Reading side-chain swaps in a nanobody against an ABM domain protein

The surface this nanobody covered was a helical stretch and the neighbouring strand edge of an ABM domain-containing protein from Alphaproteobacteria, with charged side chains around a nonpolar patch. Nothing here was measured: the structures were predictions, and every effect on binding was computed from them.

The target: MAIMMISDVAGQSVEGYERVLETVQPHYADAQGFLMHSAHATEGGWRIVEVWESREDAGRFFAQHVAPNLPKGIQPKARFESLHTLVRR

The starting nanobody: EVQLVESGGGLVQAGGSLRLSCAASGFISSILMMTWYRQAPGKEREWVAAISSSGRTWYADSVKGRFTISRDNSKNTVYLQMNSLKPEDTAVYYCNVLDFGPDGYWTAYWGQGTQVTVSS

Structure prediction before any mutation:
């Protein structure tokens, strides 16, 4: 059952997000369980919305590729919600 | 609030061994992932090894066969056994915990780091 990850990154800027994405984006193609990545600005920083096949797959990707590249002092806060339905183009 | 305390670092000759520990205190939820990173002076932070709540483990290619990650669930402690150490393993080693709380939120916590120095 697929899951949606909603990650709020307090204090992240557009430049910070793009820098992390530049490093991380090449790894999505081979990431176990990866389905979708999207992001947008919020009043307090940036919000990432991703879809994964499991929390463990998302956690592994975060540990391997995202966490090492986050700007100093940036600590994402994320939640997971089970998806009843996922329809893609 | 969660606090992480790393220990076990030090100075060792090439070919030697060290065992790092990271003890998590203050949290009561479900650890999703415990991870070791390292950062040498002037270098980017590097992912080293991870262990999940299910007991699965993963290693960076540079440490496979030499390092072993393990955890003691009863103590919320993760270990990194480092064997056949090389000068390029010299770094500050950081512990990270991804905690999944009962409120459905996921939080990452970092330790302060422990220095490992491998002399040739």
């Amino acid at each position: 059952m697929a899951i949606m990850m909603i990650s709020d990154v307090a204090g992240q800027s557009v430049e910070g997000y793009e820098r992390v994405l530049e490093t991380v984006q090449p790894h999505y193609a081979d990431a176990q369980g990866f389905l979708m990545h999207s992001a947008h600005a919020t009043e307090g920083g940036w919000r990432i919305v991703e879809v994964w096949e499991s929390r463990e797959d998302a956690g592994r990707f975060f540990a391997q590729h995202v966490a090492p590249n986050l700007p100093k002092g940036i600590q994402p806060k994320a939640r997971f919600e089970s998806l009843h339905t996922l329809v893609r183009r | 609030e969660v606090q992480l305390v790393e220990s076990g670092g030090g100075l060792v000759q090439a070919g030697g061994s060290l065992r790092l520990s990271c003890a998590a205190s203050g949290f009561i939820s479900s650890i999703l992932m415990m991870t070791w990173y390292r950062q040498a002076p002037g270098k980017e932070r590097e992912w080293v090894a991870a262990i999940s709540s299910s007991g699965r483990t993963w290693y960076a290619d540079s440490v496979k066969g030499r390092f072993t990650i393990s955890r003691d669930n009863s103590k919320n402690t993760v270990y990194l056994q480092m064997n056949s150490l090389k000068p390029e393993d010299t770094a500050v080693y950081y512990c990270n915990v991804l905690d999944f709380g009962p409120d459905g939120y996921w939080t990452a916590y970092w330790g302060q780091g422990t220095q490992v120095t491998v002399s040739s």

Numbering runs sequentially along each chain, not by an antibody scheme. At the start, the binder's CDR1 and CDR2 faced target R55, E56 and R60, its framework lay against A63 to P68, and CDR3 ran along the strand from K77 to F80. Each candidate was built on the current lead and compared with it. Swaps always refer to the binder.

The first candidate combined W58D in CDR2 with A108M in CDR3, and the modelled interface improved. W58 had rested against target E56 and R60, whereas aspartate formed a salt bridge with R60. The longer methionine settled against target F62, which alanine had only grazed. Charge pairing and better nonpolar filling could both have contributed, and both swaps were kept.

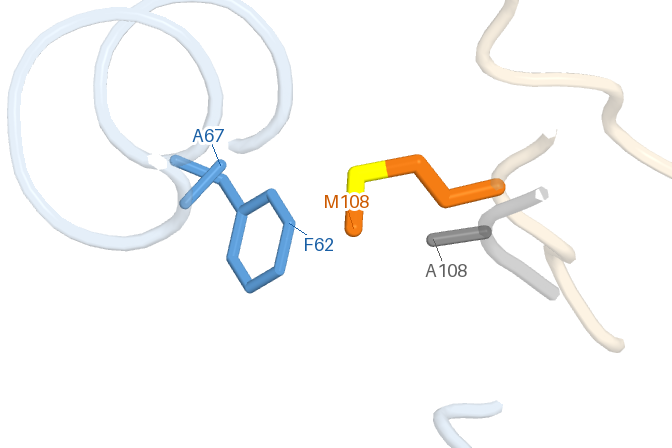
A108M beside target F62 and A67, with the old side chain gray, the new one orange and target residues blue. In every panel, a dashed line is a polar contact in that particular model; the discussion ignores those that don't recur across predictions.

With D58P and Y105V, predicted affinity decreased. Proline could not keep the salt bridge to target R60. In CDR3, Y105 had lain across target K77, A78 and R79, and the small valine only brushed the latter two. Either loss might have been responsible.

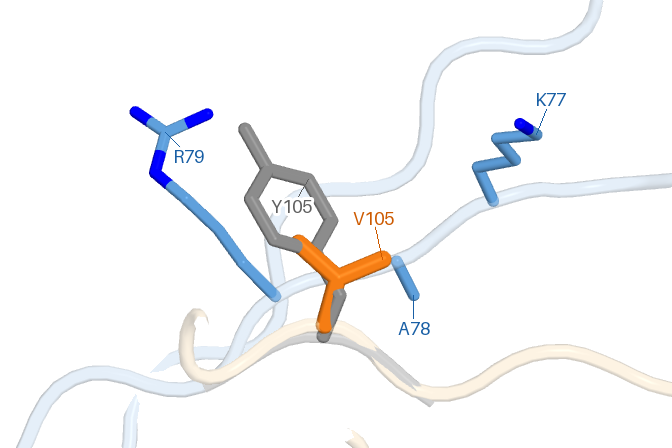
Y105V with target K77, A78 and R79.

S54R in CDR2 plus W106I in CDR3 was predicted to be harmless, though no advance. Arginine replaced serine's hydrogen bond to target E56 with a salt bridge. Isoleucine gave up tryptophan's reach to target A58, G59 and F62 but retained M5, A78, F80 and the backbone hydrogen bond to A78. A gain may have offset a loss, or neither mattered much.

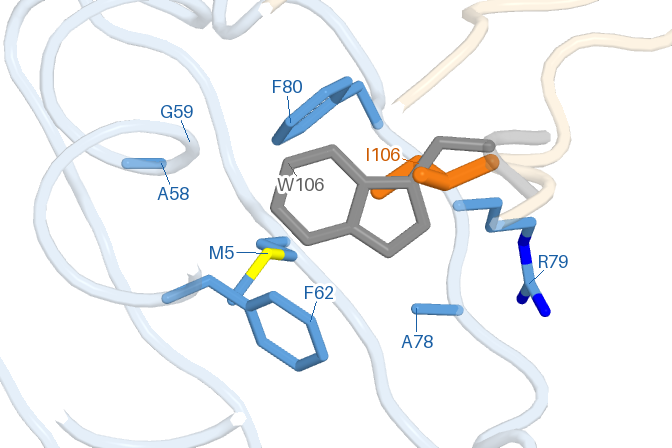
W106I among target M5, F62, A78 and F80.

Pairing D58P with W106I sent computed binding down. The bridge to target R60 disappeared again, and isoleucine held only A78 and F80 of the target. Both candidates containing P58 had fared worse while their other swaps differed, which cast suspicion on the proline without isolating it.

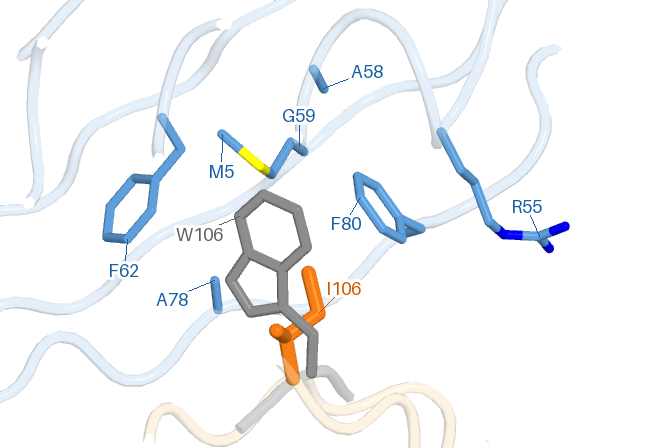
W106I with target M5, R55, F62, A78 and F80.

Two CDR1 swaps, L32F and T35N, left predicted affinity about level. Leucine had leaned on target R55 and E56, while phenylalanine found no lasting partner. Asparagine skimmed target A63 much as threonine had. New contacts from binder W47 and F100 may have compensated.

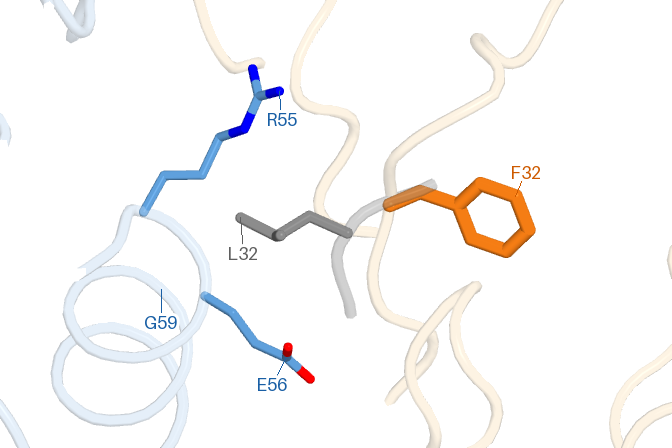
L32F near target R55, E56 and G59.

L32W with D58Q was a predicted loss. Tryptophan also failed to engage the target, and neutral glutamine lay against target R60 without a salt bridge. Binder S52 and S54 lost their hydrogen bonds to target E56 too, so weaker polar contacts across CDR2 were a plausible cause.

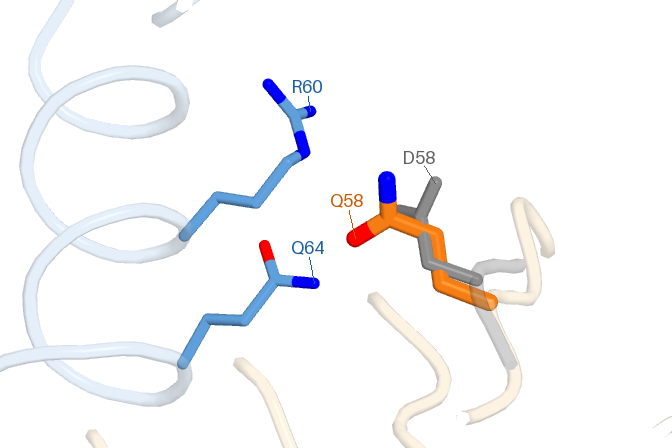
D58Q with target R60 and Q64.

The CDR3 pair G104R and Y105V made little difference to computed binding. Arginine kept glycine's backbone hydrogen bond to target F80, added side-chain contact there and formed a salt bridge with E81. Valine retained only target R79, so the pair may have traded one set of strand contacts for another.

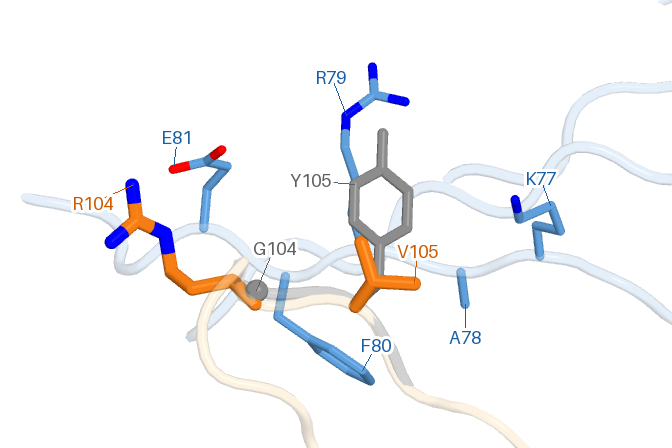
G104R and Y105V along target K77 to E81.

Predicted affinity increased with M33L in CDR1 and Y105L in CDR3. Neither residue gained much itself: L33 only skirted target G59, R60 and A63, where methionine had pressed on R60, and L105 kept K77 and A78 but released R79. Nearby, however, binder D103 formed a salt bridge with target K77, and binder T107 hydrogen-bonded to Q75 and the backbone of P76. This shift along the strand probably outweighed losing the bond from binder G104 to target F80. Both swaps joined the current lead.

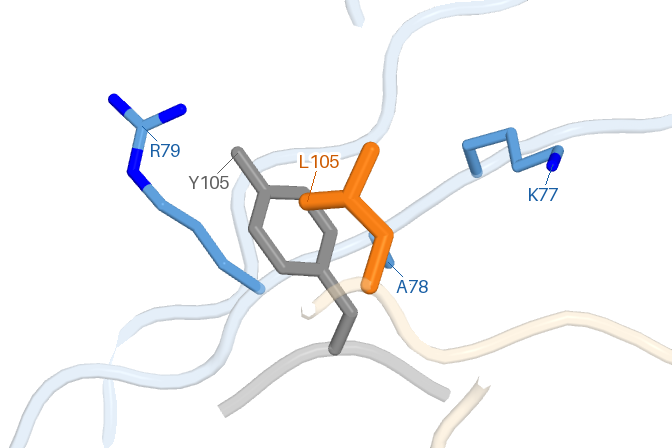
Y105L against target K77, A78 and R79.

After L33F and W106P, the modelled interface deteriorated sharply. Phenylalanine made fuller contact with target E56, G59 and R60. Proline, though, has no backbone NH to donate, and position 106 lost its hydrogen bond to target A78 along with its contact with F80. The new bonds from binder D103 and T107 vanished as well, suggesting that CDR3 had slipped off its strand pairing.

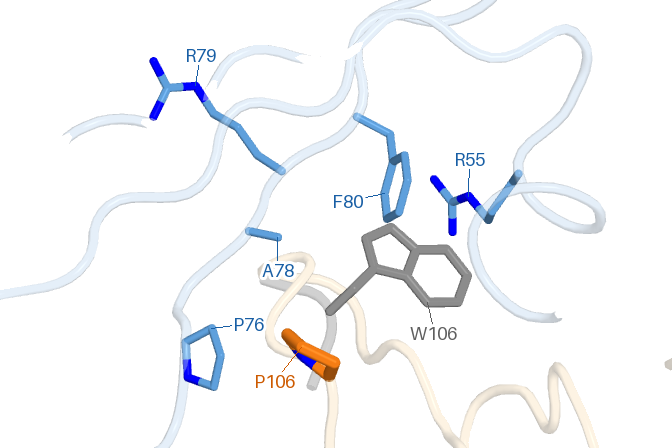
W106P near target P76, A78 and F80.

L32W together with T107V was predicted to be harmful. Tryptophan touched target E56 but let go of R55. Valine resembles threonine in shape but lacks its hydroxyl, and the hydrogen bonds to target Q75 and P76 disappeared. That was a reasonable explanation, although W32 had now appeared in two poorer candidates.

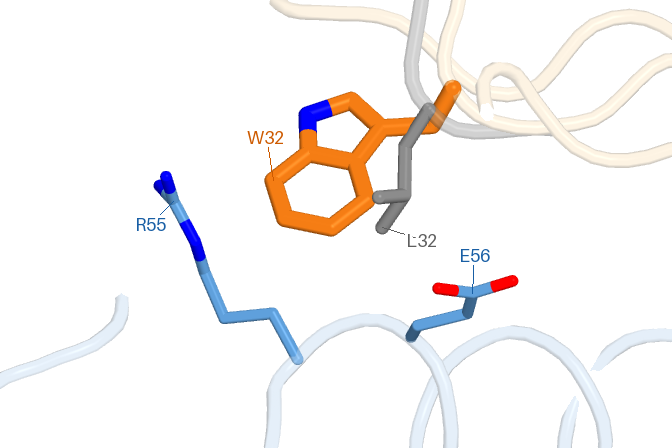
L32W beside target R55 and E56.

R56E in CDR2 with M108L produced a large predicted loss. The glutamate turned a like-charge encounter with target R60 into a salt bridge, but arginine's hydrogen bond to target Q32 went, as did the hold of binder S52 and S54 on target E56. Leucine kept F62 while losing A63, A67 and the backbone bond to Q75. One attractive charge pair evidently did not cover the accompanying losses.

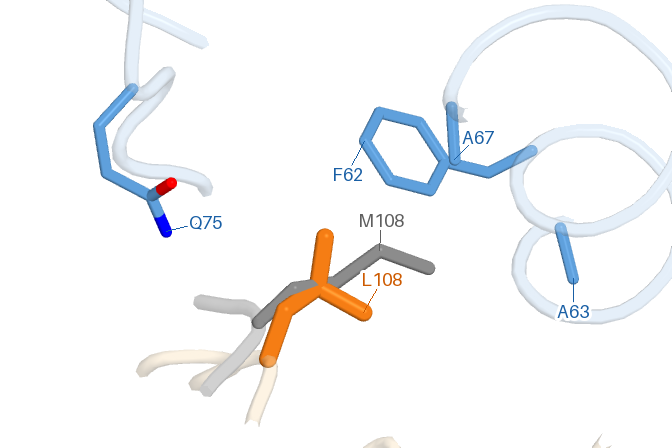
M108L with target F62, A63, A67 and Q75.

Computed binding went up with I31D in CDR1 and D99G in CDR3. Isoleucine had made no consistent contact, whereas aspartate formed a salt bridge with target R55. Position 99 stayed away from the target before and after, but binder W106 regained target M5 and A58, perhaps because glycine let the loop relax. Credit could not be divided, and both swaps were carried forward.

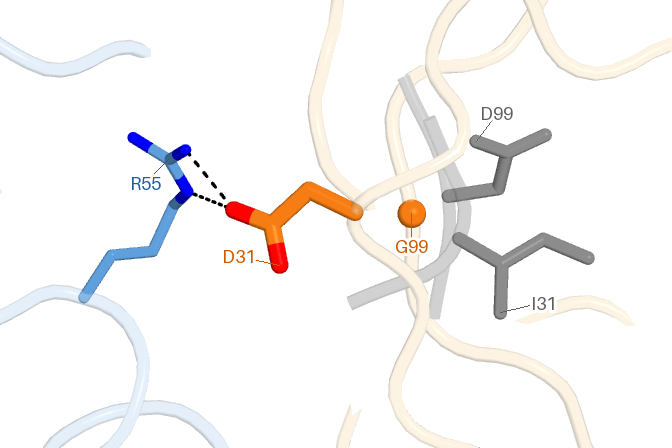
I31D and D99G, with target R55.

The CDR3 swaps L105Q and M108F decreased predicted affinity steeply. Glutamine still lay against target K77, as leucine had. Phenylalanine kept F62 and the backbone bond to Q75, exchanging A63 and A67 for L70, Q75 and P76. A rigid ring may have fitted poorly, but the contacts did not explain so large a drop.

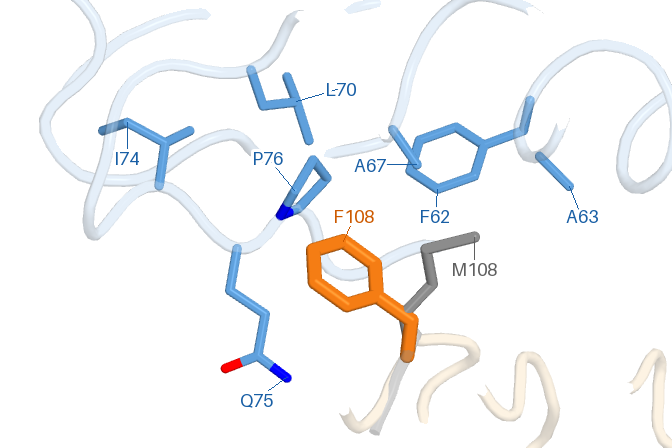
M108F among target F62, A63, A67, L70, Q75 and P76.

With F100I and L105P, also in CDR3, the modelled interface deteriorated. The ring of F100 had spanned target R55 and F80, and isoleucine reached neither. Proline kept contact with target K77, yet the salt bridges from binder D31 and D103 both broke. Lost aromatic packing or a constrained backbone could have unsettled the loop.

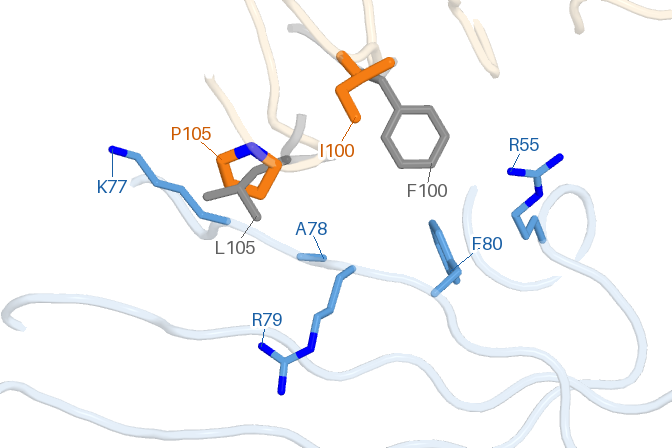
L105P and F100I near target R55, K77 and F80.

Predicted affinity hardly moved with S54K and M108I. Despite its complementary charge, lysine only grazed target E56, to which serine had hydrogen-bonded. Isoleucine lost target A63 and A67 but kept F62 and the backbone bond to Q75, so methionine's full reach seemed dispensable here.

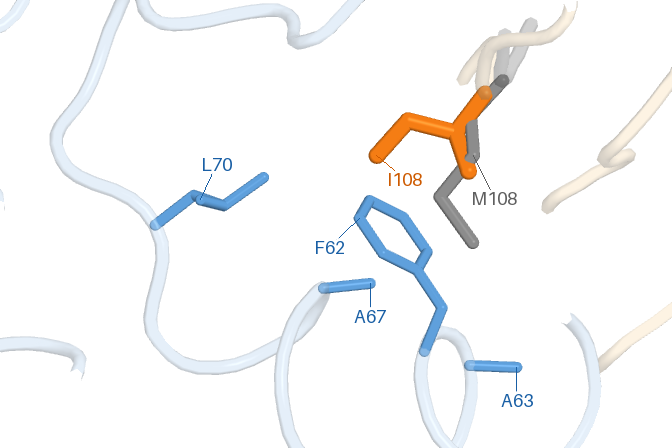
M108I with target F62, A63, A67 and L70.

R56D with D58N, both in CDR2, was predicted to be harmless and brought no gain. The new aspartate gave up target Q32 and R60 and sat near the like-charged target E56. D58 had only slight contact with R60 in the current lead, so asparagine had little to lose. The contacts did not explain why position 56 tolerated this change.

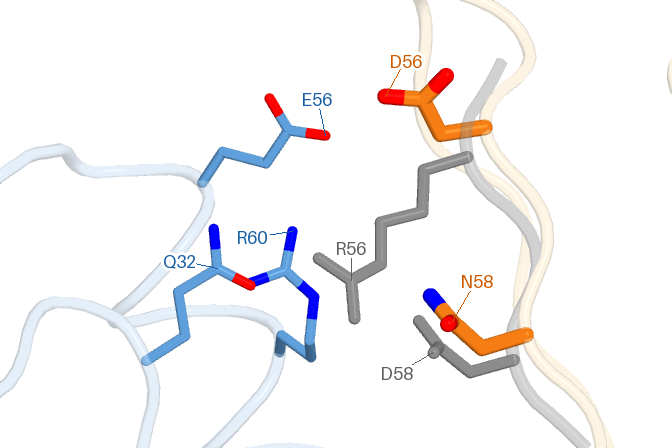
R56D and D58N near target Q32, E56 and R60.

For L33I and S54H, computed binding stayed about the same. Isoleucine rested on target G59 just as leucine had, a conservative exchange over a residue with no side chain. Histidine lost serine's hydrogen bond to target E56, again with little apparent cost.

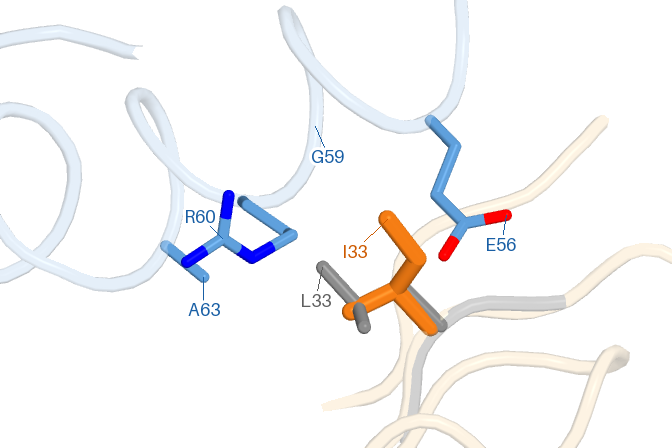
L33I with target E56, G59, R60 and A63.

S54Y plus L105F gave neither a clear predicted gain nor a loss. Tyrosine made only glancing contact with target E56 in place of the hydrogen bond, and phenylalanine took over leucine's place against target K77. The larger rings found no additional partners.

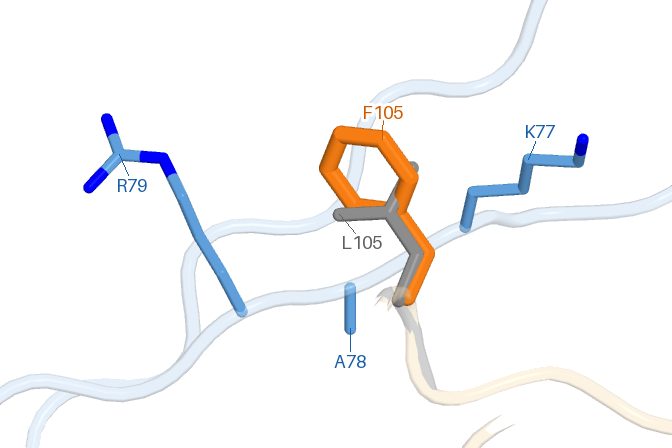
L105F beside target K77, A78 and R79.

The best design overall carried I31D, M33L, W58D, D99G, Y105L and A108M. Its modelled interface was confidently predicted and much improved over the start.

Its sequence: EVQLVESGGGLVQAGGSLRLSCAASGFISSDLLMTWYRQAPGKEREWVAAISSSGRTDYADSVKGRFTISRDNSKNTVYLQMNSLKPEDTAVYYCNVLGFGPDGLWTMYWGQGTQVTVSS

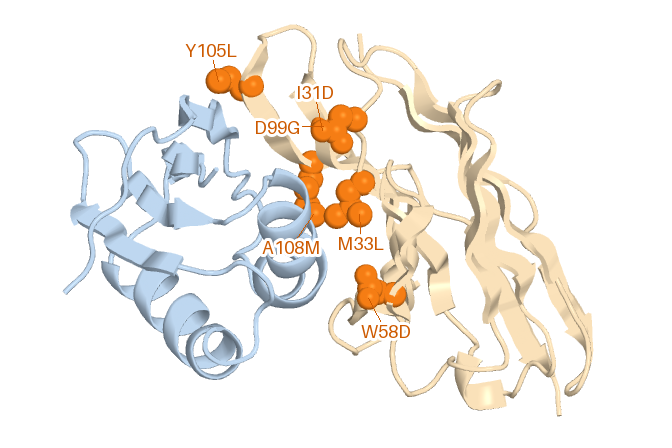
The final complex, with the target pale blue, the binder pale orange and side chains that differ from the start as orange spheres.

Since swaps came in pairs, the preferences are inferences. The predictions favored a CDR3 lying along the target strand, with aromatic F100 over target R55 and F80, and position 106 backbone-bonded to A78. Tryptophan there covered the most surface, although isoleucine was tolerated in one pairing. They also favored a hydroxyl at 107 for target Q75 and P76, methionine or isoleucine at 108 against F62, and a nonpolar residue such as leucine or phenylalanine at 105 beside K77.

Around that core, the predictions favored acidic binder residues facing target bases: D31 with R55, D103 with K77 and, less firmly, D58 near R60. Binder framework residues Y37 and W47 held the helix around A63, Q64 and P68, leucine or isoleucine suited position 33, and position 54 was permissive. The choices to avoid, each seen only in candidates with lower predicted affinity, included proline at 58, 105 or 106, tryptophan at 32, isoleucine at 100, valine at 107, glutamate at 56, and leucine or phenylalanine at 108.